The target was a Streptomyces protein of peptidase inhibitor family I36, possibly a single domain of it: MTLAMAGGVSVAAQATAVASSGSATVRAAADTCAYPYVCFFKNGVKIGQFKDVTSTWQNLPSKPSGPGLVVQNTRNDDVAYIRWSGGATTCIPPKSSFTVSSGTLTGVRISSAATC

The starting binder was a nanobody of 125 residues: EVQLVESGGGVVQPGGSLRLSCAASGFTFDRYDDYWYRQAAGIERELIAAISDDGSTYYVDSVKGRFTISRDNSENTMYLQMNSLRAEDTGLYYCARLGFYDNSDDGSISFRWSWGQGTLVTVSS

This is the structural model for those sequences.
Amino acid sequence: MTLAMAGGVSVAAQATAVASSGSATVRAAADTCAYPYVCFFKNGVKIGQFKDVTSTWQNLPSKPSGPGLVVQNTRNDDVAYIRWSGGATTCIPPKSSFTVSSGTLTGVRISSAATC
Amino acid sequence: EVQLVESGGGVVQPGGSLRLSCAASGFTFDRYDDYWYRQAAGIERELIAAISDDGSTYYVDSVKGRFTISRDNSENTMYLQMNSLRAEDTGLYYCARLGFYDNSDDGSISFRWSWGQGTLVTVSS
């Protein structure tokens, strides 16, 4: 399991004795980014998700790039930073998505900061 | 669930114009971003344009200046105006909606993708 696929591959059926709450979830998890995840989609396909608040960067081994890359932050009061291949960072506010027009992402870091 | 239905595809000569529509029905998200993707034969589906909840727009370089995404929230419909069409614009065009909704369990939120079935655009000389 690669880091880019970690969350997506925790195989919806397996990850979850979730079948126990399955009546509340009608659609496949692959289409959904649910709290508390920061999710990465490339051309509509989930390629990874992250939930831990960390003080250090979590590397994106697949190094996804735009166009067609969308990052979604479902957290209520934590920002997500994304790191570009050139070292610059972008802050994604809580409850927001960010569409990548170009460039390559190399990392993500979820912070306890509530605002960018 | 949200249903998205594209229309407006067809056959057009190079240099021509088409306007695609995407009508949304069913569940209404509080906030949503809308997208147009296209898929040419033998190629993975590619993003070409997006319009965010706040109305900001995005285009890939290959369509900038030729295509315009717009949305009429009162009609729950989004559009793609395509001008100066080229042979390489041929493909199946999909609309997609990334919906934001509250999960009532604890006030948490989720994002959900919804996809149309596609409308075919053929640019042929």

The site comprised several target strands and their adjoining loops. The binder's CDR3 paired its backbone with target Asp31 and Cys33 and laid side chains against Phe41, Val70, Gln72, Thr74, Lys95 and Ser96. CDR1 and CDR2 reached target Lys95, Ser97 and Ser101, while the framework met the loops around Asn43 and Pro67.

All structures and outcomes here were computed, and none came from an assay. Residues are numbered sequentially along each chain, without an antibody scheme, and every mutation was in the binder.

## Mutant 1: Leu98→Phe

Leu98, in CDR3, rested against target Gln72. The predicted effect of phenylalanine was negative, and the starting design remained the current lead. No reliable pose emerged, so crowding by the larger ring was only a possible explanation.

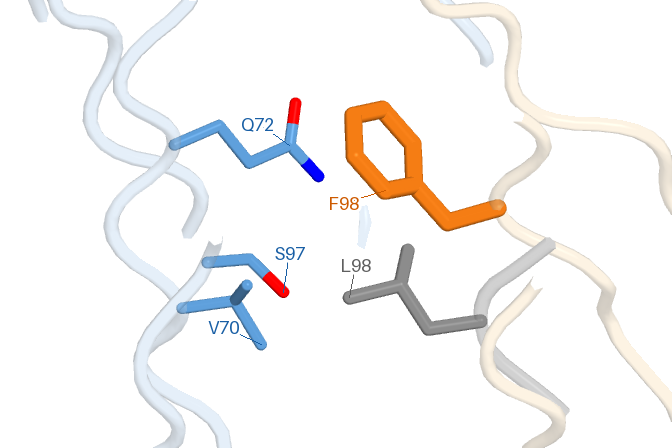
Leu98→Phe is shown near target Val70, Gln72 and Ser97, with the old side chain gray, the new one orange and target residues blue. The close-ups each come from a single predicted structure, whose polar contacts are dashed; the text goes by what most predictions agree on, which may be fewer bonds.

## Mutant 2: Ser110→Met/Arg112→Asn

Both CDR3 residues grazed the target, Ser110 along Thr32 to Tyr35 and Arg112 at Arg27, Asp31 and Thr32. The pair was computed to be unfavorable and was dropped. The binder could not be placed with confidence, and neither mutation could be blamed individually.

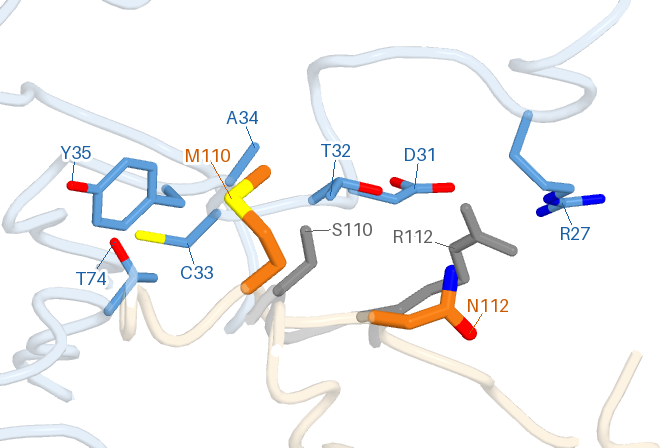
Ser110→Met/Arg112→Asn is overlaid on the earlier pose, beside target Arg27 and Asp31 to Tyr35.

## Mutant 3: Ser52→Lys

Ser52, in CDR2, had no lasting contact with the target. Lysine was predicted to boost binding, and this mutant became the current lead. In a shifted pose, Lys52 hydrogen-bonded to the backbone of target Ser97 and the side chains of Ser97 and Thr99. Its length probably brought a donor to oxygens that serine could not reach.

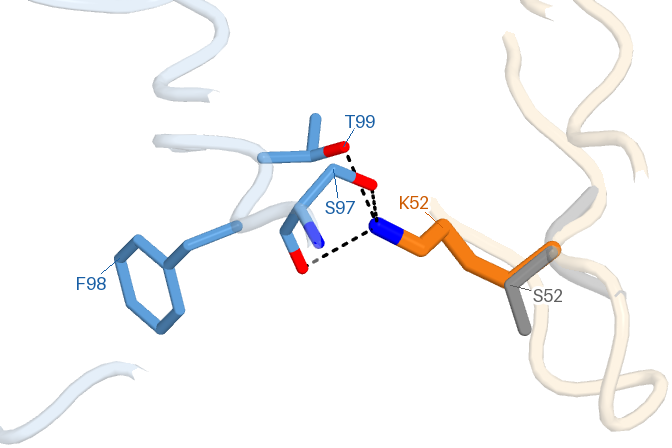
Ser52→Lys is shown by target Ser97, Phe98 and Thr99, with the old binder overlaid on the new pose.

## Mutant 4: Tyr35→Thr/Ser110→Thr

The binder's Tyr35, in CDR1, lay against target Val70 and hydrogen-bonded to Thr99, while Ser110 skimmed the target around Ala34. The modelled interface improved greatly, and both mutations were carried forward.

Thr35 made no steady contact, whereas Thr110 settled against target Ala34. The pose shifted, adding a backbone hydrogen bond from binder Gly107 to target Lys95 and packing from binder Tyr58 and Phe111 to target Pro67 and Ser97, respectively. Binder Arg31, Asp33 and Lys52 each lost a hydrogen bond. Removing the ring may have let the binder reseat, and threonine suits an extended backbone, but their contributions were not separated.

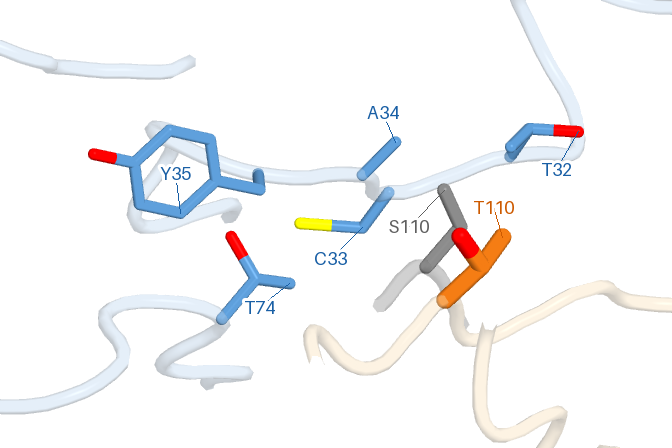
Ser110→Thr is shown beside target Thr32 to Tyr35 and Thr74.

## Mutant 5: Ile109→Glu

Ile109, in CDR3, packed against target Thr74 and Lys95. Glutamate was predicted to diminish binding sharply, leaving the current lead unchanged. No dependable pose was found. Despite its charge, the target lysine probably served here as a nonpolar surface, through its methylene groups.

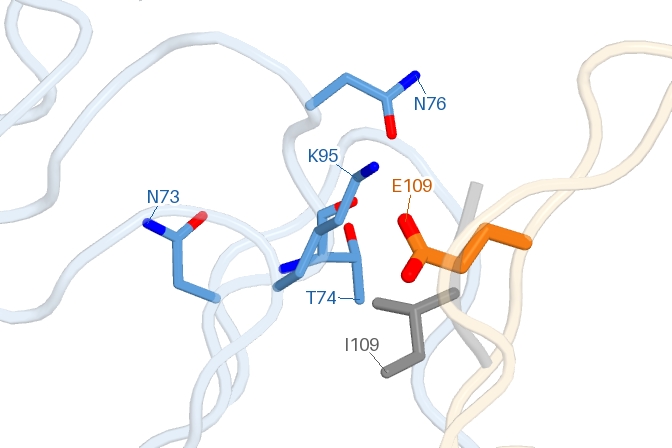
Ile109→Glu is shown among target Asn73, Thr74, Asn76 and Lys95.

## Mutant 6: Asp106→Tyr

Asp106, in CDR3, had no stable partner on the target. With tyrosine the modelled interface deteriorated markedly, so aspartate stayed. Tyr106 also found no partner. Binder Leu98 gained contact with target Gln72, but binder Gly107 and Ser108 lost their holds on target Lys95 and Tyr35, suggesting an indirect effect on loop shape.

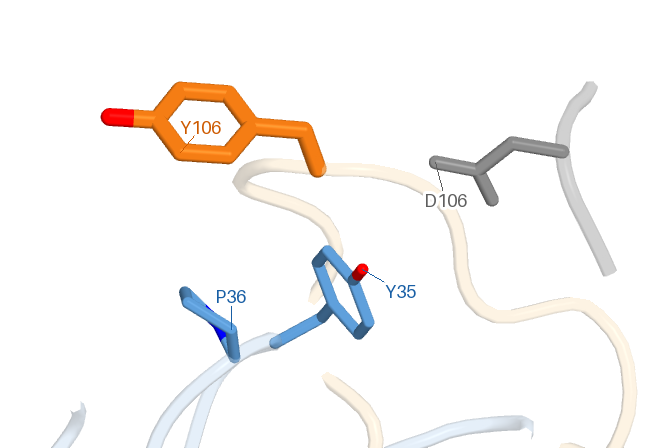
Asp106→Tyr is shown with target Tyr35 and Pro36, the old binder overlaid on the new pose.

## Mutant 7: Ser108→Tyr

Ser108, in CDR3, sat against target Tyr35. The predicted effect was strongly negative, and the mutation was discarded. Tyr108 kept that contact and also reached target Asn76, so the contacts did not explain the loss.

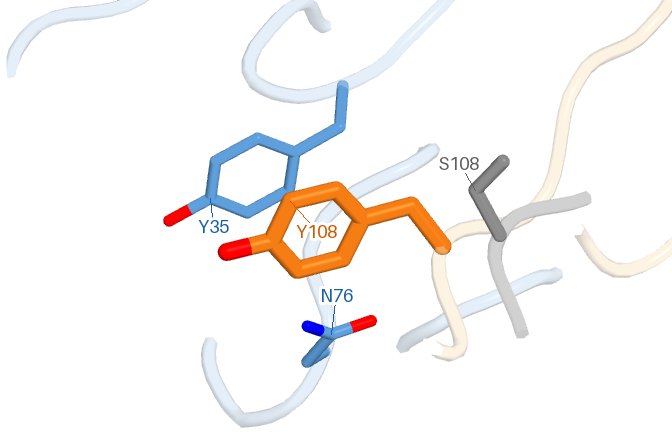
Ser108→Tyr is shown next to target Tyr35 and Asn76.

## Mutant 8: Arg112→Gly

Arg112 only brushed target Asp31 and Thr32. Glycine was computed to be highly unfavorable and was not kept. The model gave no trustworthy pose. Added flexibility may have loosened the neighboring backbone pairing, or attraction to target Asp31 may have been lost.

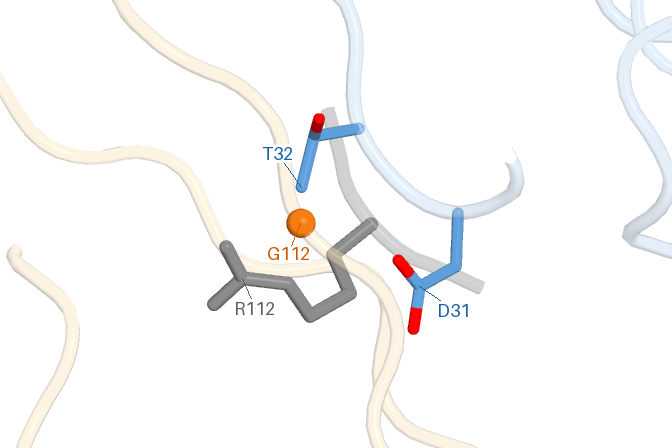
Arg112→Gly is shown opposite target Asp31 and Thr32.

## Mutant 9: Phe100→Leu/Ile109→Leu

Within CDR3, Phe100 covered target Ser97, and Ile109 met target Thr74 and Lys95. Two leucines were predicted to diminish binding greatly, and the current lead stood. No pose was well defined. Both positions stayed hydrophobic, so shape probably mattered at one or both.

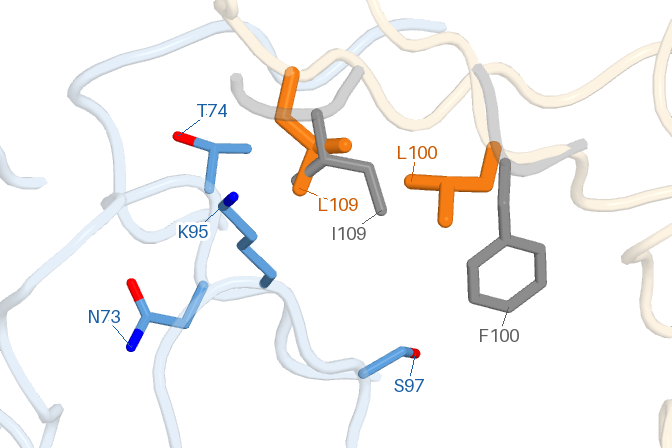
Phe100→Leu/Ile109→Leu is shown near target Thr74, Lys95 and Ser97.

## Mutant 10: Arg112→Tyr

Tyrosine replaced the arginine that lightly touched target Asp31 and Thr32. The modelled interface deteriorated severely, and arginine was retained. The binder's placement was uncertain. Since a bulky residue fared poorly, as glycine had, the positive charge near target Asp31 seemed a likelier requirement than size.

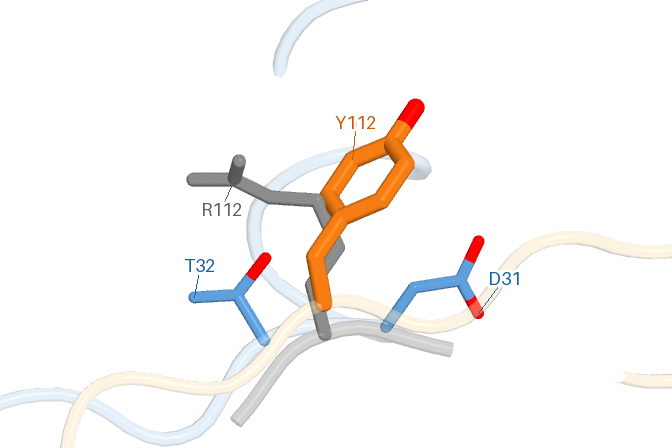
Arg112→Tyr is overlaid on the earlier pose, near target Asp31 and Thr32.

## Mutant 11: Gly107→Phe

The backbone of Gly107, in CDR3, hydrogen-bonded to target Lys95. Phenylalanine had a large negative predicted effect and was rejected. No convincing pose resulted, perhaps because the loop needed glycine's small size or its unusual backbone angles.

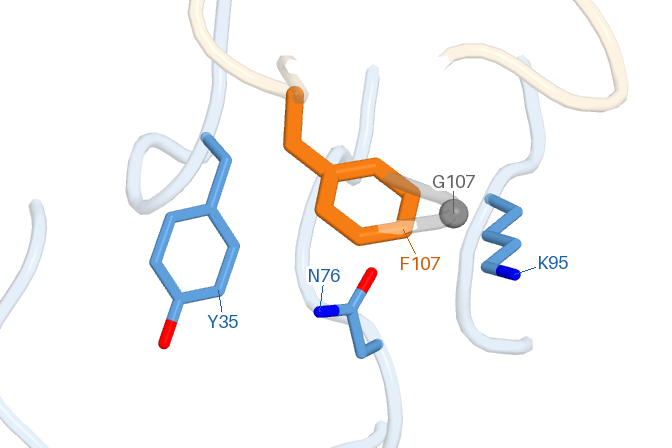
Gly107→Phe is overlaid on the earlier pose, near target Tyr35, Asn76 and Lys95.

## Mutant 12: Tyr58→Leu/Phe111→Met

Tyr58, in CDR2, contacted target Pro67 and Ser101. Phe111, in CDR3, paired its backbone with target Cys33 and packed against Cys33, Gln72, Thr74, Ser96 and Ser97. The combination was computed to be favorable and became the current lead.

Leu58 lay against target Thr99 and Ser101. Met111 kept the backbone pairing and fitted among target Gln72, Thr74, Lys95 and Ser96. Binder Ile109 gained a backbone pairing with target Tyr35, binder Arg31 regained its bond to target Lys95, and binder Leu98 met target Gln72 again. Flexible methionine may have let CDR3 seat more closely, although neither mutation was tested alone.

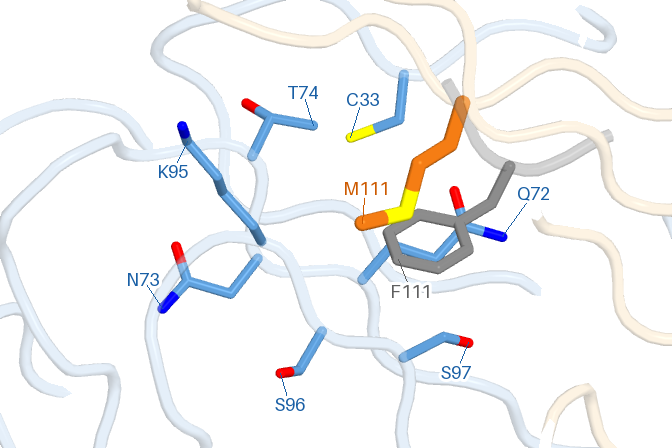
Phe111→Met is shown among target Cys33, Gln72, Thr74, Lys95 and Ser96.

## Mutant 13: Ser108→Arg

Ser108 still leaned on target Tyr35. The predicted effect of arginine was about neutral, and serine stayed. Arg108 touched the same ring, and its charge apparently added nothing.

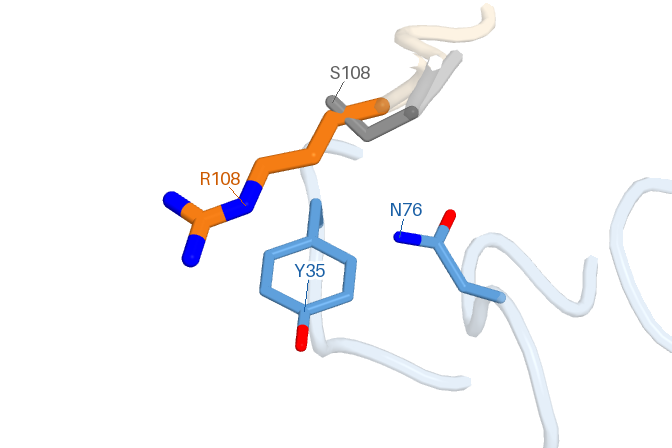
Ser108→Arg is shown beside target Tyr35 and Asn76.

## Mutant 14: Gly107→Tyr/Met111→Phe

Gly107 bonded to target Lys95, while Met111 paired with target Cys33 and occupied the patch around Thr74. Together the mutations were predicted to diminish binding steeply, and neither was kept.

The pose shifted, taking Phe111 to target Ile82, Trp84, Thr90 and Phe98, with backbone bonds to Thr99 and Ser101. Binder Arg31, Arg45 and Phe100 lost contacts. Tyr107 was the likelier cause, since earlier leads had carried Phe111 and an aromatic residue at 107 had already fared badly alone.

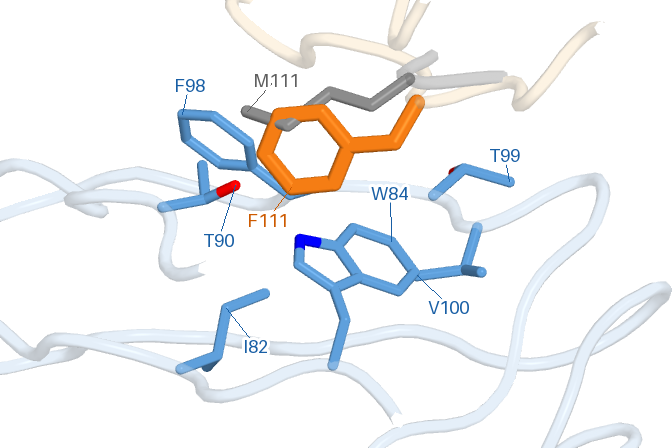
Met111→Phe is shown near target Ile82, Trp84, Thr90 and Phe98, with the old binder overlaid on the new pose.

## Mutant 15: Asp33→Thr

Asp33, in CDR1, made only glancing contact with target Ser97. Threonine was computed to be very unfavorable, so the current lead held. No reliable pose was obtained, and so faint a contact did not account for the loss.

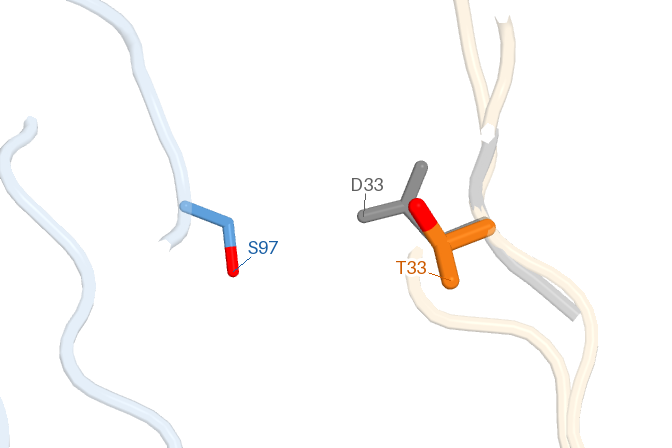
Asp33→Thr is overlaid on the earlier pose, by target Ser97.

## Mutant 16: Phe100→Arg

Phe100 lay over target Ser97. With arginine the modelled interface deteriorated greatly, and phenylalanine remained. Arg100 merely grazed target Lys95. Binder Arg31 and Lys52 lost hydrogen bonds to target Lys95 and Thr99, and binder Trp113 lost packing against target Asp31. The ring may therefore have braced the wider interface.

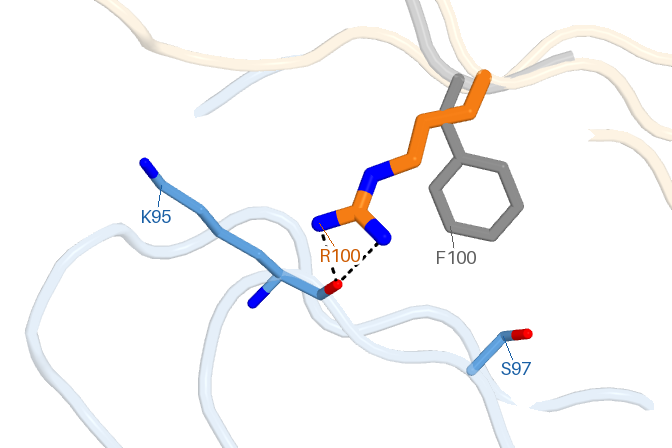
Phe100→Arg is shown near target Lys95 and Ser97.

## Mutant 17: Phe100→Ser/Ile109→Leu

Phe100 contacted target Ser97, while Ile109 paired with target Tyr35 and touched Thr74 and Lys95. The predicted effect was heavily negative, and the pair was set aside. The binder had no well-supported placement. Loss of the ring, of isoleucine's β-branching, or of both could have been responsible.

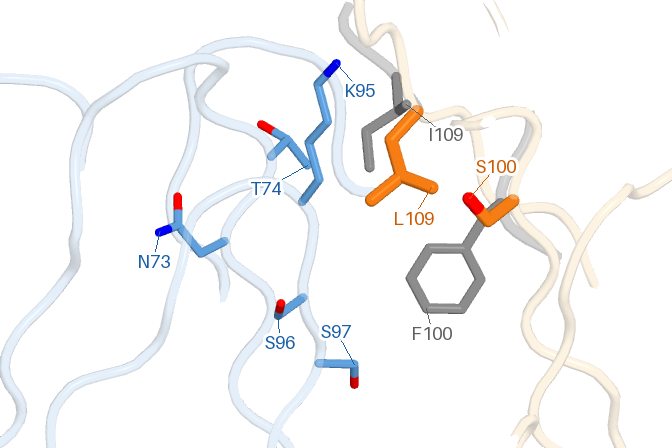
Phe100→Ser/Ile109→Leu is overlaid on the earlier pose, near target Thr74 and Lys95 to Ser97.

## Mutant 18: Trp113→Tyr

Trp113, in CDR3, paired its backbone with target Asp31 and packed against Asp31, Phe41 and Val70. Tyrosine was predicted to boost binding and was adopted. It gave up target Val70, kept the other contacts and hydrogen-bonded to target Gln72, while binder Arg112 closed onto target Asp31. A smaller ring with a hydroxyl probably suited this partly polar patch.

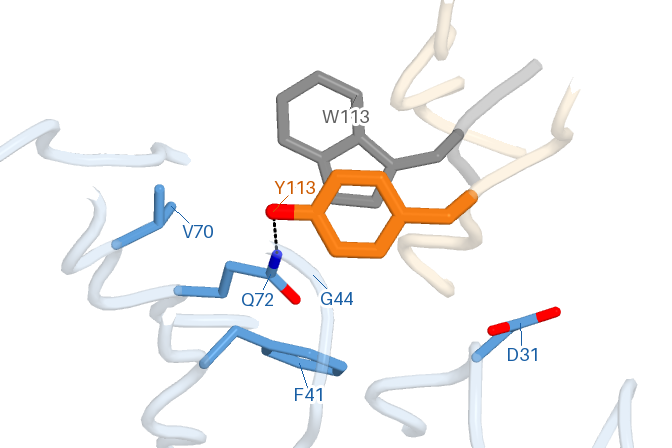
Trp113→Tyr is shown among target Asp31, Phe41, Val70 and Gln72.

## The final design and the target's preferences

The best design carried Tyr35→Thr/Ser52→Lys/Tyr58→Leu/Ser110→Thr/Phe111→Met/Trp113→Tyr. Its interface was modelled with confidence, and its predicted binding was far better than that of the start.

Its sequence was: EVQLVESGGGVVQPGGSLRLSCAASGFTFDRYDDTWYRQAAGIERELIAAIKDDGSTLYVDSVKGRFTISRDNSENTMYLQMNSLRAEDTGLYYCARLGFYDNSDDGSITMRYSWGQGTLVTVSS

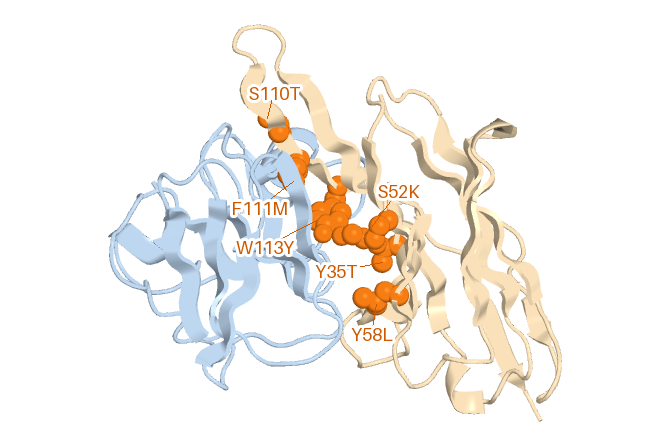
The final complex is shown with the target pale blue, the binder pale orange and the side chains that differ from the start as orange spheres.

The predictions favored an extended CDR3 whose residues 109, 111 and 113 paired their backbones with target Tyr35, Cys33 and Asp31. Along it, they favored nonpolar Ile109 and Met111 against target Thr74 and Lys95, positive Arg112 beside target Asp31, and Tyr113 presenting its ring to target Phe41 and a hydrogen bond to Gln72. The target's Ser97 to Thr99 strand was best served by a long donor at binder position 52 and an aromatic ring at 100, while the framework covered the loops around target Asn43 and Pro67. Support for binder Thr35 with Thr110, and Leu58 with Met111, came only in pairs.

The predictions argued against aromatic residues at binder positions 98 and 106 to 108, glutamate at 109 and arginine at 100. They also favored keeping binder Asp33, Asp106 and Arg112, whose replacement was costly even when they touched the target little or not at all.